Fitting a nanobody to an anti-sigma factor antagonist

A glycine, the one amino acid without a side chain, sits in a helix of this target and leaves an opening among its larger neighbors. The target is an anti-sigma factor antagonist from candidate bacterial phyla, and the binder is a nanobody of 112 residues. Every structure and outcome here is a prediction, and none rests on a binding measurement.

Target sequence: MKIETRVDETHRTVTCSLDGELDVHQVKGLKSTISETIHPGDWTYIIDLAKVGYLDSSGLGMLVYLRKEITRQGGRLQLLNVTESIRNVFSLTKLDEFFGLK

Starting nanobody sequence: EVQLVESGGGLVQAGGSLRLSCVASGIIDADDVLAWYRQPPGNERDWVATIYLEKTYYADSVKGRFTVSRDNAKNTLYLQMNSLEPEDTATYYCWDFPNIIWGQGTLVTVSS

Here is the predicted structure of the unmutated complex.
């Protein structure tokens, strides 16, 4: 699992690009790493999933946690580039509505 | 660390009802996203229902028959299962999305 983080201070945006699998072995470390990027205030956090080929309930749990924490701090979470291979995991659990996916 | 313990499973005839409980050993936030899953024998774990605040969501196969609820004072998640069918036979697990933790499961067997 690889993570690349980019901060745009001008637009108050943090982008985390993930490469690999979001499973039980990866999520606790990633949850901690991404949580450290969370600022107080109206920041936008983008999780780019273009290179994520596998996501299980642990990966969903991480994303739910991050949305909660970001919202508590006044920001918003957006998921970008959800691939067809993982979209079913969101749809089967009805979490696509929770994350605003179509 | 939060730990989850399911109970209330058992053997029941088709058409019957069971109420499952999931008690958390730690504090769970009132705004946690909590769910029930089930694993039929020899099959993968399937999503059943989710509760977030006052909103509830159900798999099509259980909608109208199952009701998920929570009691924040008792730190407990419930699943009321009515009109049970043999296809509902499974080990039922509770799941805490933000804490990323499973319970140990409780077996429900529905005989025809």
């Amino acid at each position: 699992m690889k993570i690349e983080t980019r901060v745009d201070e001008t637009h108050r945006t943090v982008t985390c690009s993930l490469d690999g699998e979001l499973d039980v072995h990866q999520v606790k470390g990633l949850k901690s790493t991404i949580s450290e990027t969370i600022h107080p205030g109206d920041w936008t956090y983008i999780i780019d999933l273009a290179k994520v080929g596998y996501l299980d309930s642990s990966g969903l749990g991480m994303l739910v946690y991050l949305r909660k924490e970001i919202t508590r701090q006044g920001g918003r979470l957006q998921l970008l580039n959800v691939t067809e291979s993982i979209r079913n995991v969101f749809s089967l659990t009805k979490l696509d509505e929770f994350f605003g996916l179509k | 660390e939060v730990q989850l313990v399911e109970s209330g499973g058992g053997l029941v005839q088709a058409g019957g009802s069971l109420r499952l409980s999931c008690v958390a050993s730690g504090i769970i936030d009132a705004d946690d996203v909590l769910a029930w899953y089930r694993q039929p024998p020899g099959n993968e774990r399937d999503w059943v229902a989710t509760i977030y605040l006052e909103k509830t969501y159900y798999a099509d196969s259980v909608k109208g028959r199952f009701t998920v609820s929570r009691d924040n004072a008792k730190n407990t998640l419930y699943l009321q299962m009515n009109s049970l069918e043999p296809e509902d036979t499974a080990t039922y697990y509770c799941w805490d999305f933000p804490n990323i933790i499973w319970g140990q499961g409780t077996l429900v067997t529905v005989s025809s």

Residues are numbered sequentially along each chain, not by an antibody scheme. The glycine is the target's Gly61, and the nanobody's CDR3 loop lies over it. CDR1 brings acidic residues to the target's Lys68 and Arg72, CDR2 reaches the target's Lys94 and Phe98, and the framework residue Trp47 rests on the target's Leu92, Thr93 and Lys94. All mutations are in the nanobody, and each mutant is built from the best design so far and compared with it.

The first mutant combines Val33Ile and Ile100Val. Val33 in CDR1 touches the target's Val64 and Phe98, while Ile100 in CDR3 lies against the target's Val27, Ser58, Gly61 and Met62. Does predicted binding go up, go down or stay flat?

Result: Far down, and the mutant cannot be placed on the target with confidence. One side chain gains a carbon and the other loses one, which may upset a close fit, but the two effects cannot be separated.

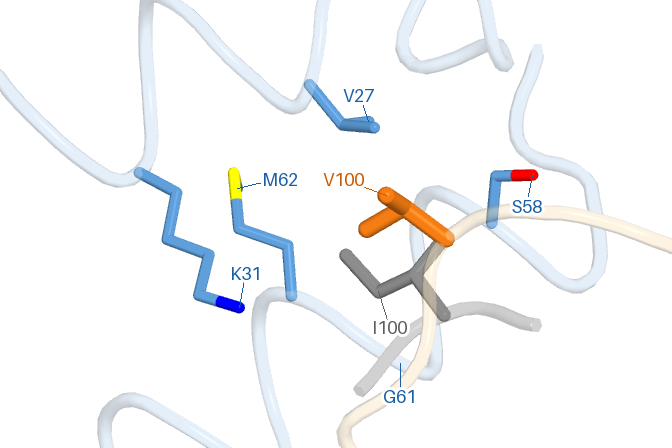
Ile100Val, with the old side chain in gray, the new one in orange, and the target's Val27, Lys31, Ser58, Gly61 and Met62 in blue. These views use one predicted model apiece and draw its polar contacts as dashes; only those that persist from model to model count as bonds in the text.

Imagine a version that differs only by Asp32Glu and Tyr52Phe. Asp32 forms a salt bridge with the target's Lys68, and Tyr52 in CDR2 leans on the target's Phe98. How would its affinity compare?

Result: Predicted affinity is much lower, with no reliable bound arrangement. Glutamate keeps the charge but moves it outward, and phenylalanine keeps the ring but drops the hydroxyl. Either change could be responsible, conservative as both look.

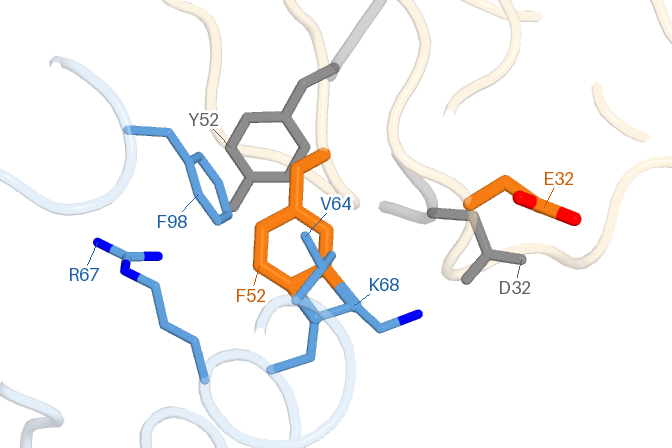
Tyr52Phe and Asp32Glu, shown with the target's Val64, Arg67, Lys68 and Phe98.

Phe97 in CDR3 sits against the target's Leu60, Gly61, Val64 and Leu95. If we make Phe97Tyr, do we lose affinity?

Result: Yes, predicted affinity falls, and the binding position becomes uncertain. The added hydroxyl needs room and preferably a polar partner, which this particular design may not provide.

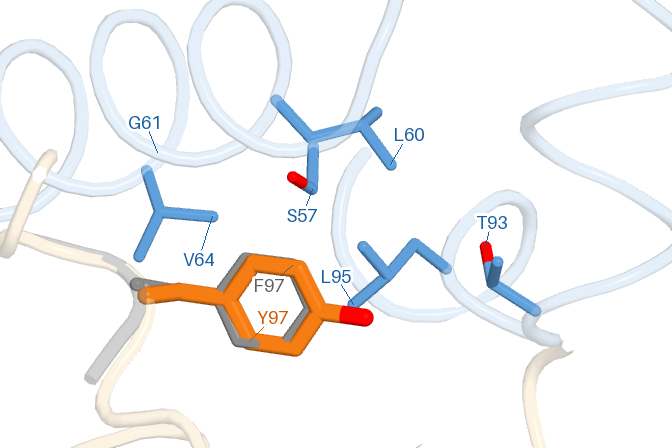
Phe97Tyr beside the target's Ser57, Leu60, Gly61, Val64, Thr93 and Leu95.

Now take Phe97Leu together with Pro98Ile. Phe97 covers the patch around the target's Gly61, and Pro98 touches the target's Tyr65 and Lys68. Is binding up, down or flat?

Result: Sharply down in the prediction, with no dependable placement. A flat ring can lie close over a helix glycine, and leucine may cover it less well. The branched isoleucine next door could also disturb the loop.

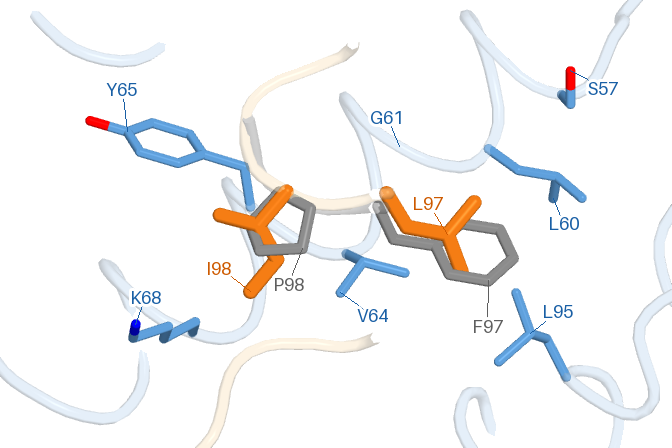
Phe97Leu and Pro98Ile among the target's Ser57, Leu60, Gly61, Val64, Tyr65, Lys68 and Leu95.

Suppose the only difference is Pro98Leu, at that same contact with the target's Tyr65 and Lys68. How would affinity compare?

Result: Predicted affinity is roughly unchanged, and the mutation is not kept. Leucine touches the same target residues, although the nanobody's Asp32 loses its salt bridge to Lys68. The proline ring appears dispensable, but extra bulk brings no net gain.

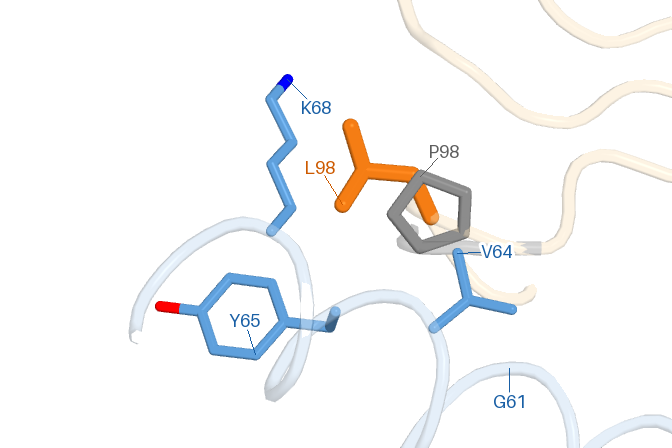
Pro98Leu with the target's Gly61, Val64, Tyr65 and Lys68.

Tyr57 in CDR2 lies along the target's Lys94, a loop residue. Does Tyr57Val cost affinity?

Result: Yes, predicted affinity drops, and the complex is no longer modelled with confidence. An aromatic face suits the long hydrocarbon stem of a lysine, and valine is probably too short to supply that contact.

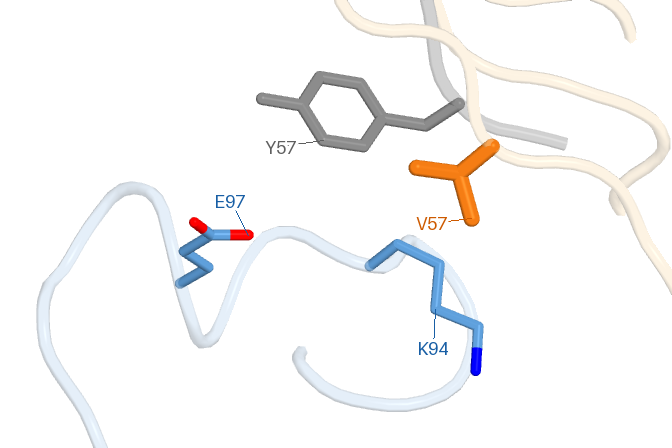
Tyr57Val near the target's Lys94 and Glu97.

Consider Ile100Trp, where isoleucine nestles among the target's Val27, Ser58, Gly61 and Met62. Does binding rise, fall or hold?

Result: It is predicted to fall steeply, and no trustworthy bound structure emerges. Tryptophan's broad, rigid rings probably do not fit a space that suits isoleucine.

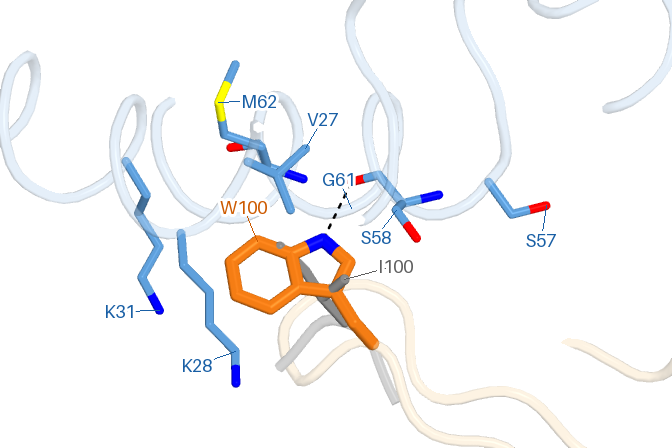
Ile100Trp with the target's Val27, Lys28, Lys31, Ser57, Ser58, Gly61 and Met62.

Picture a mutant carrying Asp31Tyr and Tyr52Asn. Asp31 makes a salt bridge with the target's Lys68, and Tyr52 contacts the target's Phe98. How would its affinity compare?

Result: The expected affinity is far lower, and the mutant's position is unresolved. It gives up both a complementary charge and an aromatic contact, so either loss, or both, could explain the fall.

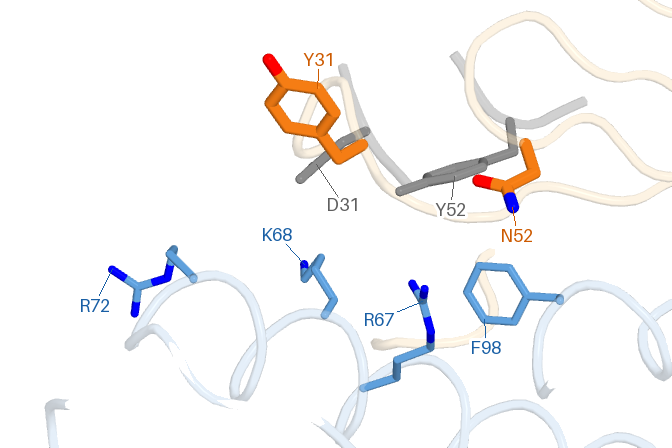
Asp31Tyr and Tyr52Asn, shown with the target's Arg67, Lys68, Arg72 and Phe98.

Pro98 still rests against the target's Tyr65 and Lys68. If we make Pro98Ala, do we lose affinity?

Result: No, we are predicted to gain it, and this becomes the best design so far. Alanine touches Tyr65 but not Lys68, and the nanobody's Ile100 loses contact with the target's Val27. These losses do not explain the gain. Perhaps a small side chain without proline's backbone constraint lets CDR3 settle more comfortably.

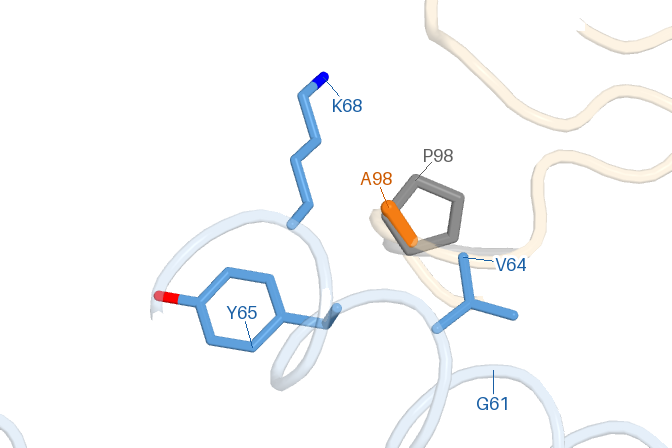
Pro98Ala beside the target's Gly61, Val64, Tyr65 and Lys68.

With Ala98 in place, try Thr56Lys. Thr56 is in CDR2 and makes no lasting contact with the target. Is binding up, down or flat?

Result: Flat in the prediction, so threonine stays. Lysine finds no stable partner on the target either, which probably explains why the added charge matters so little.

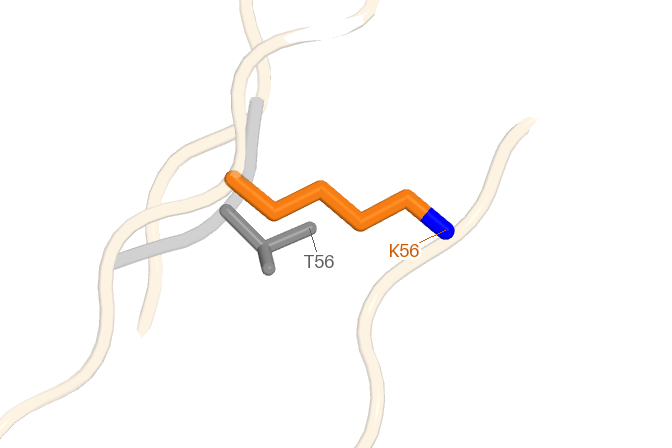
Thr56Lys, with no target residue near enough to be drawn.

Imagine changing only Phe97Gln, at the ring that meets the target's Leu60, Gly61, Val64 and Leu95. How would affinity compare?

Result: Predicted affinity is much lower, and the mutant has no convincing placement of its own. A flexible, polar amide is probably a poor substitute for a flat ring on this largely nonpolar patch.

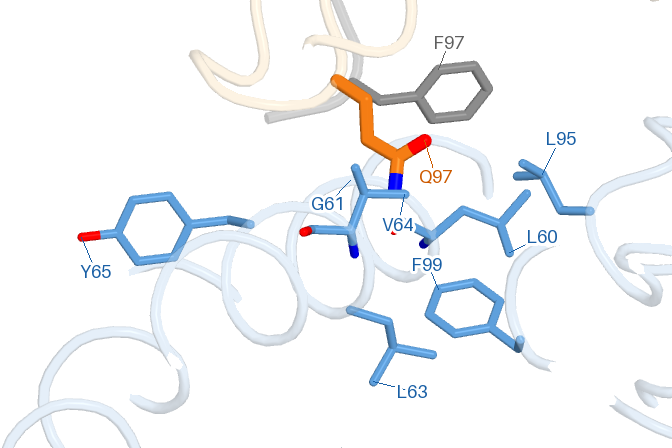
Phe97Gln, laid onto the earlier design's pose, with the target's Leu60, Gly61, Leu63, Val64, Tyr65, Leu95 and Phe99.

Val33 touches the target's Val64 and Phe98, and Tyr57 lies on the target's Lys94. If we make Val33Leu and Tyr57Trp together, do we lose affinity?

Result: No, predicted affinity rises, and both mutations join Ala98 in the best design so far. Leu33 keeps valine's partners, while Trp57 stays on Lys94 and adds a hydrogen bond to the target's Glu97. Salt bridges also form from the nanobody's Asp29 to the target's Arg72, as in the starting design, and from its Asp60 to Lys94. Leucine may fill its space better, and tryptophan offers a wider face with a hydrogen bond donor, but neither can be credited alone.

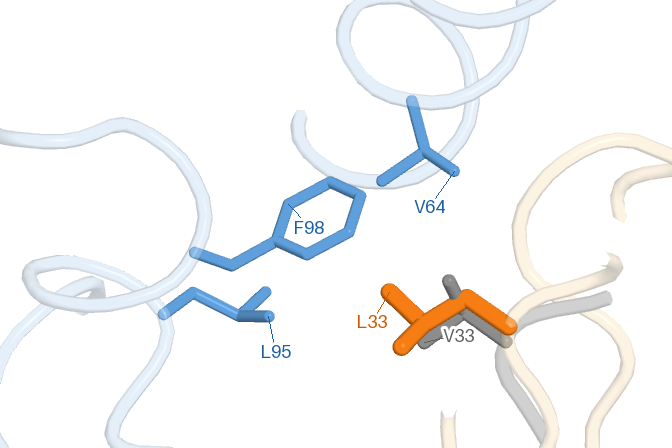
Val33Leu with the target's Val64, Leu95 and Phe98.

Next comes Ala98Gly, where alanine's methyl group touches the target's Tyr65. Does binding go up, go down or stay flat?

Result: Predicted binding goes down, and alanine is retained. Glycine only grazes the target's Gly61, Val64 and Tyr65. Removing the methyl probably sacrifices useful contact and may leave the loop too flexible.

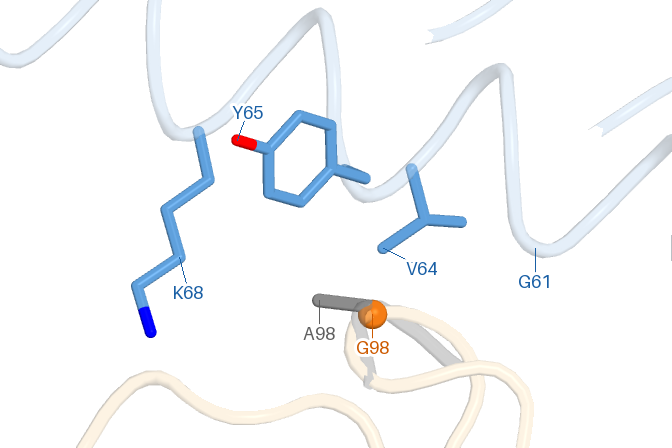
Ala98Gly near the target's Gly61, Val64, Tyr65 and Lys68.

Suppose the sole change is Leu53Thr, at a CDR2 residue with no persistent target contact. How would affinity compare?

Result: Predicted affinity is comparable, and the change is not adopted. Threonine also stays clear of the target, so a smaller, more polar side chain seems to matter little here.

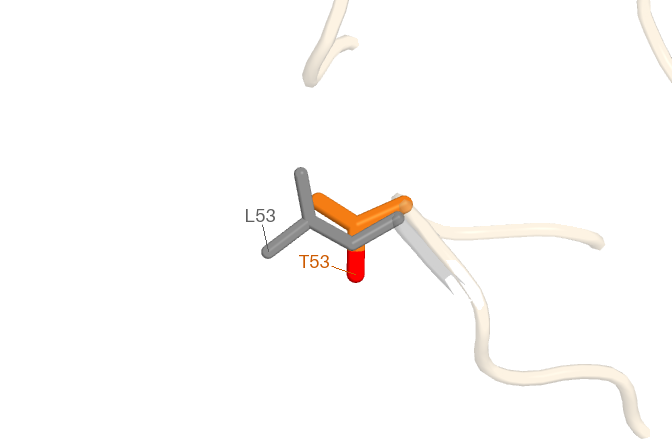
Leu53Thr, with no target residue within drawing range.

The best design so far carries Leu33, Trp57 and Ala98, and its Phe97 still contacts the target's Leu60, Gly61, Val64 and Leu95. If we make Phe97Tyr in this design, do we lose affinity?

Result: No, predicted affinity improves, and Tyr97 is carried forward. Tyrosine touches the same target residues, and the nanobody's Asp60 loses its salt bridge to Lys94, so the contacts do not explain the gain. This same mutation hurt the starting design. The intervening changes may have shifted the ring's surroundings enough to accommodate a hydroxyl, though which of them matters is unknown.

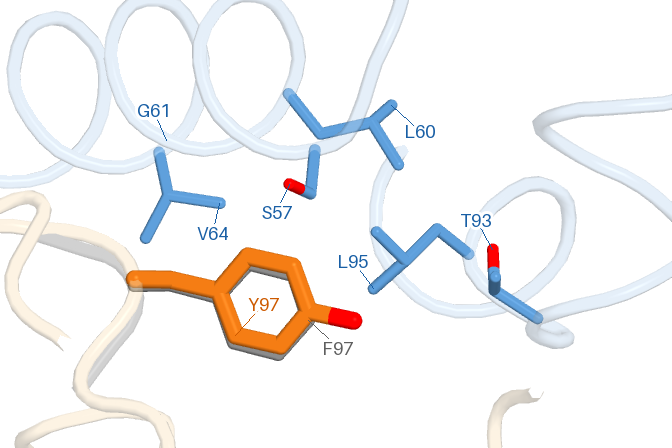
Phe97Tyr with the target's Ser57, Leu60, Gly61, Val64, Thr93 and Leu95.

Take Tyr97Gly, at the ring now resting on the target's Leu60, Gly61, Val64 and Leu95. Is binding up, down or flat?

Result: Far down in the prediction, with no credible bound arrangement, so tyrosine stays. Glycine presumably leaves the patch uncovered and loosens CDR3 as well.

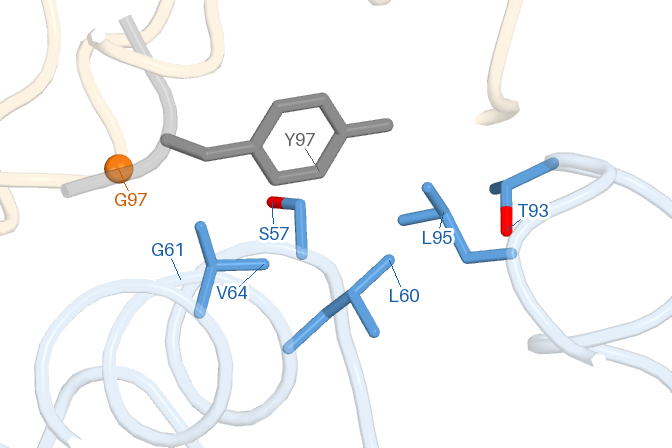
Tyr97Gly among the target's Ser57, Leu60, Gly61, Val64, Thr93 and Leu95.

The best design overall carries Val33Leu, Tyr57Trp, Phe97Tyr and Pro98Ala. It is predicted to bind far better than the starting nanobody, and its interface is modelled with confidence.

Final nanobody sequence: EVQLVESGGGLVQAGGSLRLSCVASGIIDADDLLAWYRQPPGNERDWVATIYLEKTWYADSVKGRFTVSRDNAKNTLYLQMNSLEPEDTATYYCWDYANIIWGQGTLVTVSS

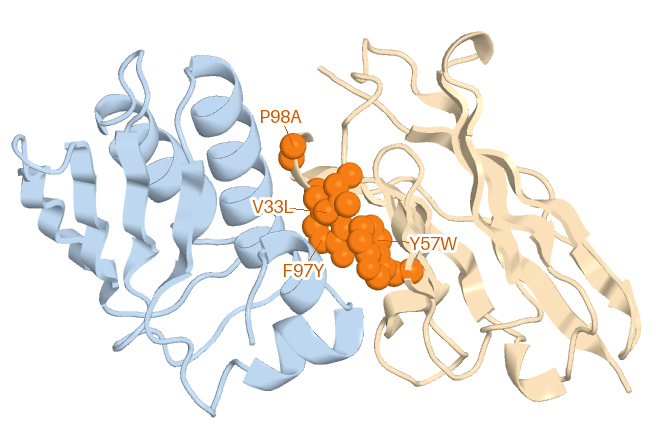
The whole final complex, with the target in pale blue, the nanobody in pale orange, and the side chains that differ from the start as orange spheres.

What does this target want from a binder? The predictions favor an aromatic ring at nanobody position 97, over the target's Leu60, Gly61, Val64 and Leu95, with the choice between tyrosine and phenylalanine depending on the rest of the design. Beside it, they favor alanine at 98 against the target's Tyr65, and keeping isoleucine at 100 against the target's Ser58, Gly61 and Met62. Leucine at 33, on the target's Val64 and Phe98, and tryptophan at 57, on the target's Lys94 and Glu97, are favored as a pair.

Around this core, the best design keeps Asp29 and Asp32 paired with the target's Lys68, Tyr52 on the target's Phe98, Trp47 on the target's Leu92, Thr93 and Lys94, and Trp95 on the target's Ser57 and Ser58. None of these is changed on its own, so their individual worth is unknown. The predictions argue against glutamine or glycine at nanobody position 97, glycine at 98, tryptophan at 100 and valine at 57, and they show no benefit from the changes tried at 53 and 56, which lie off the interface.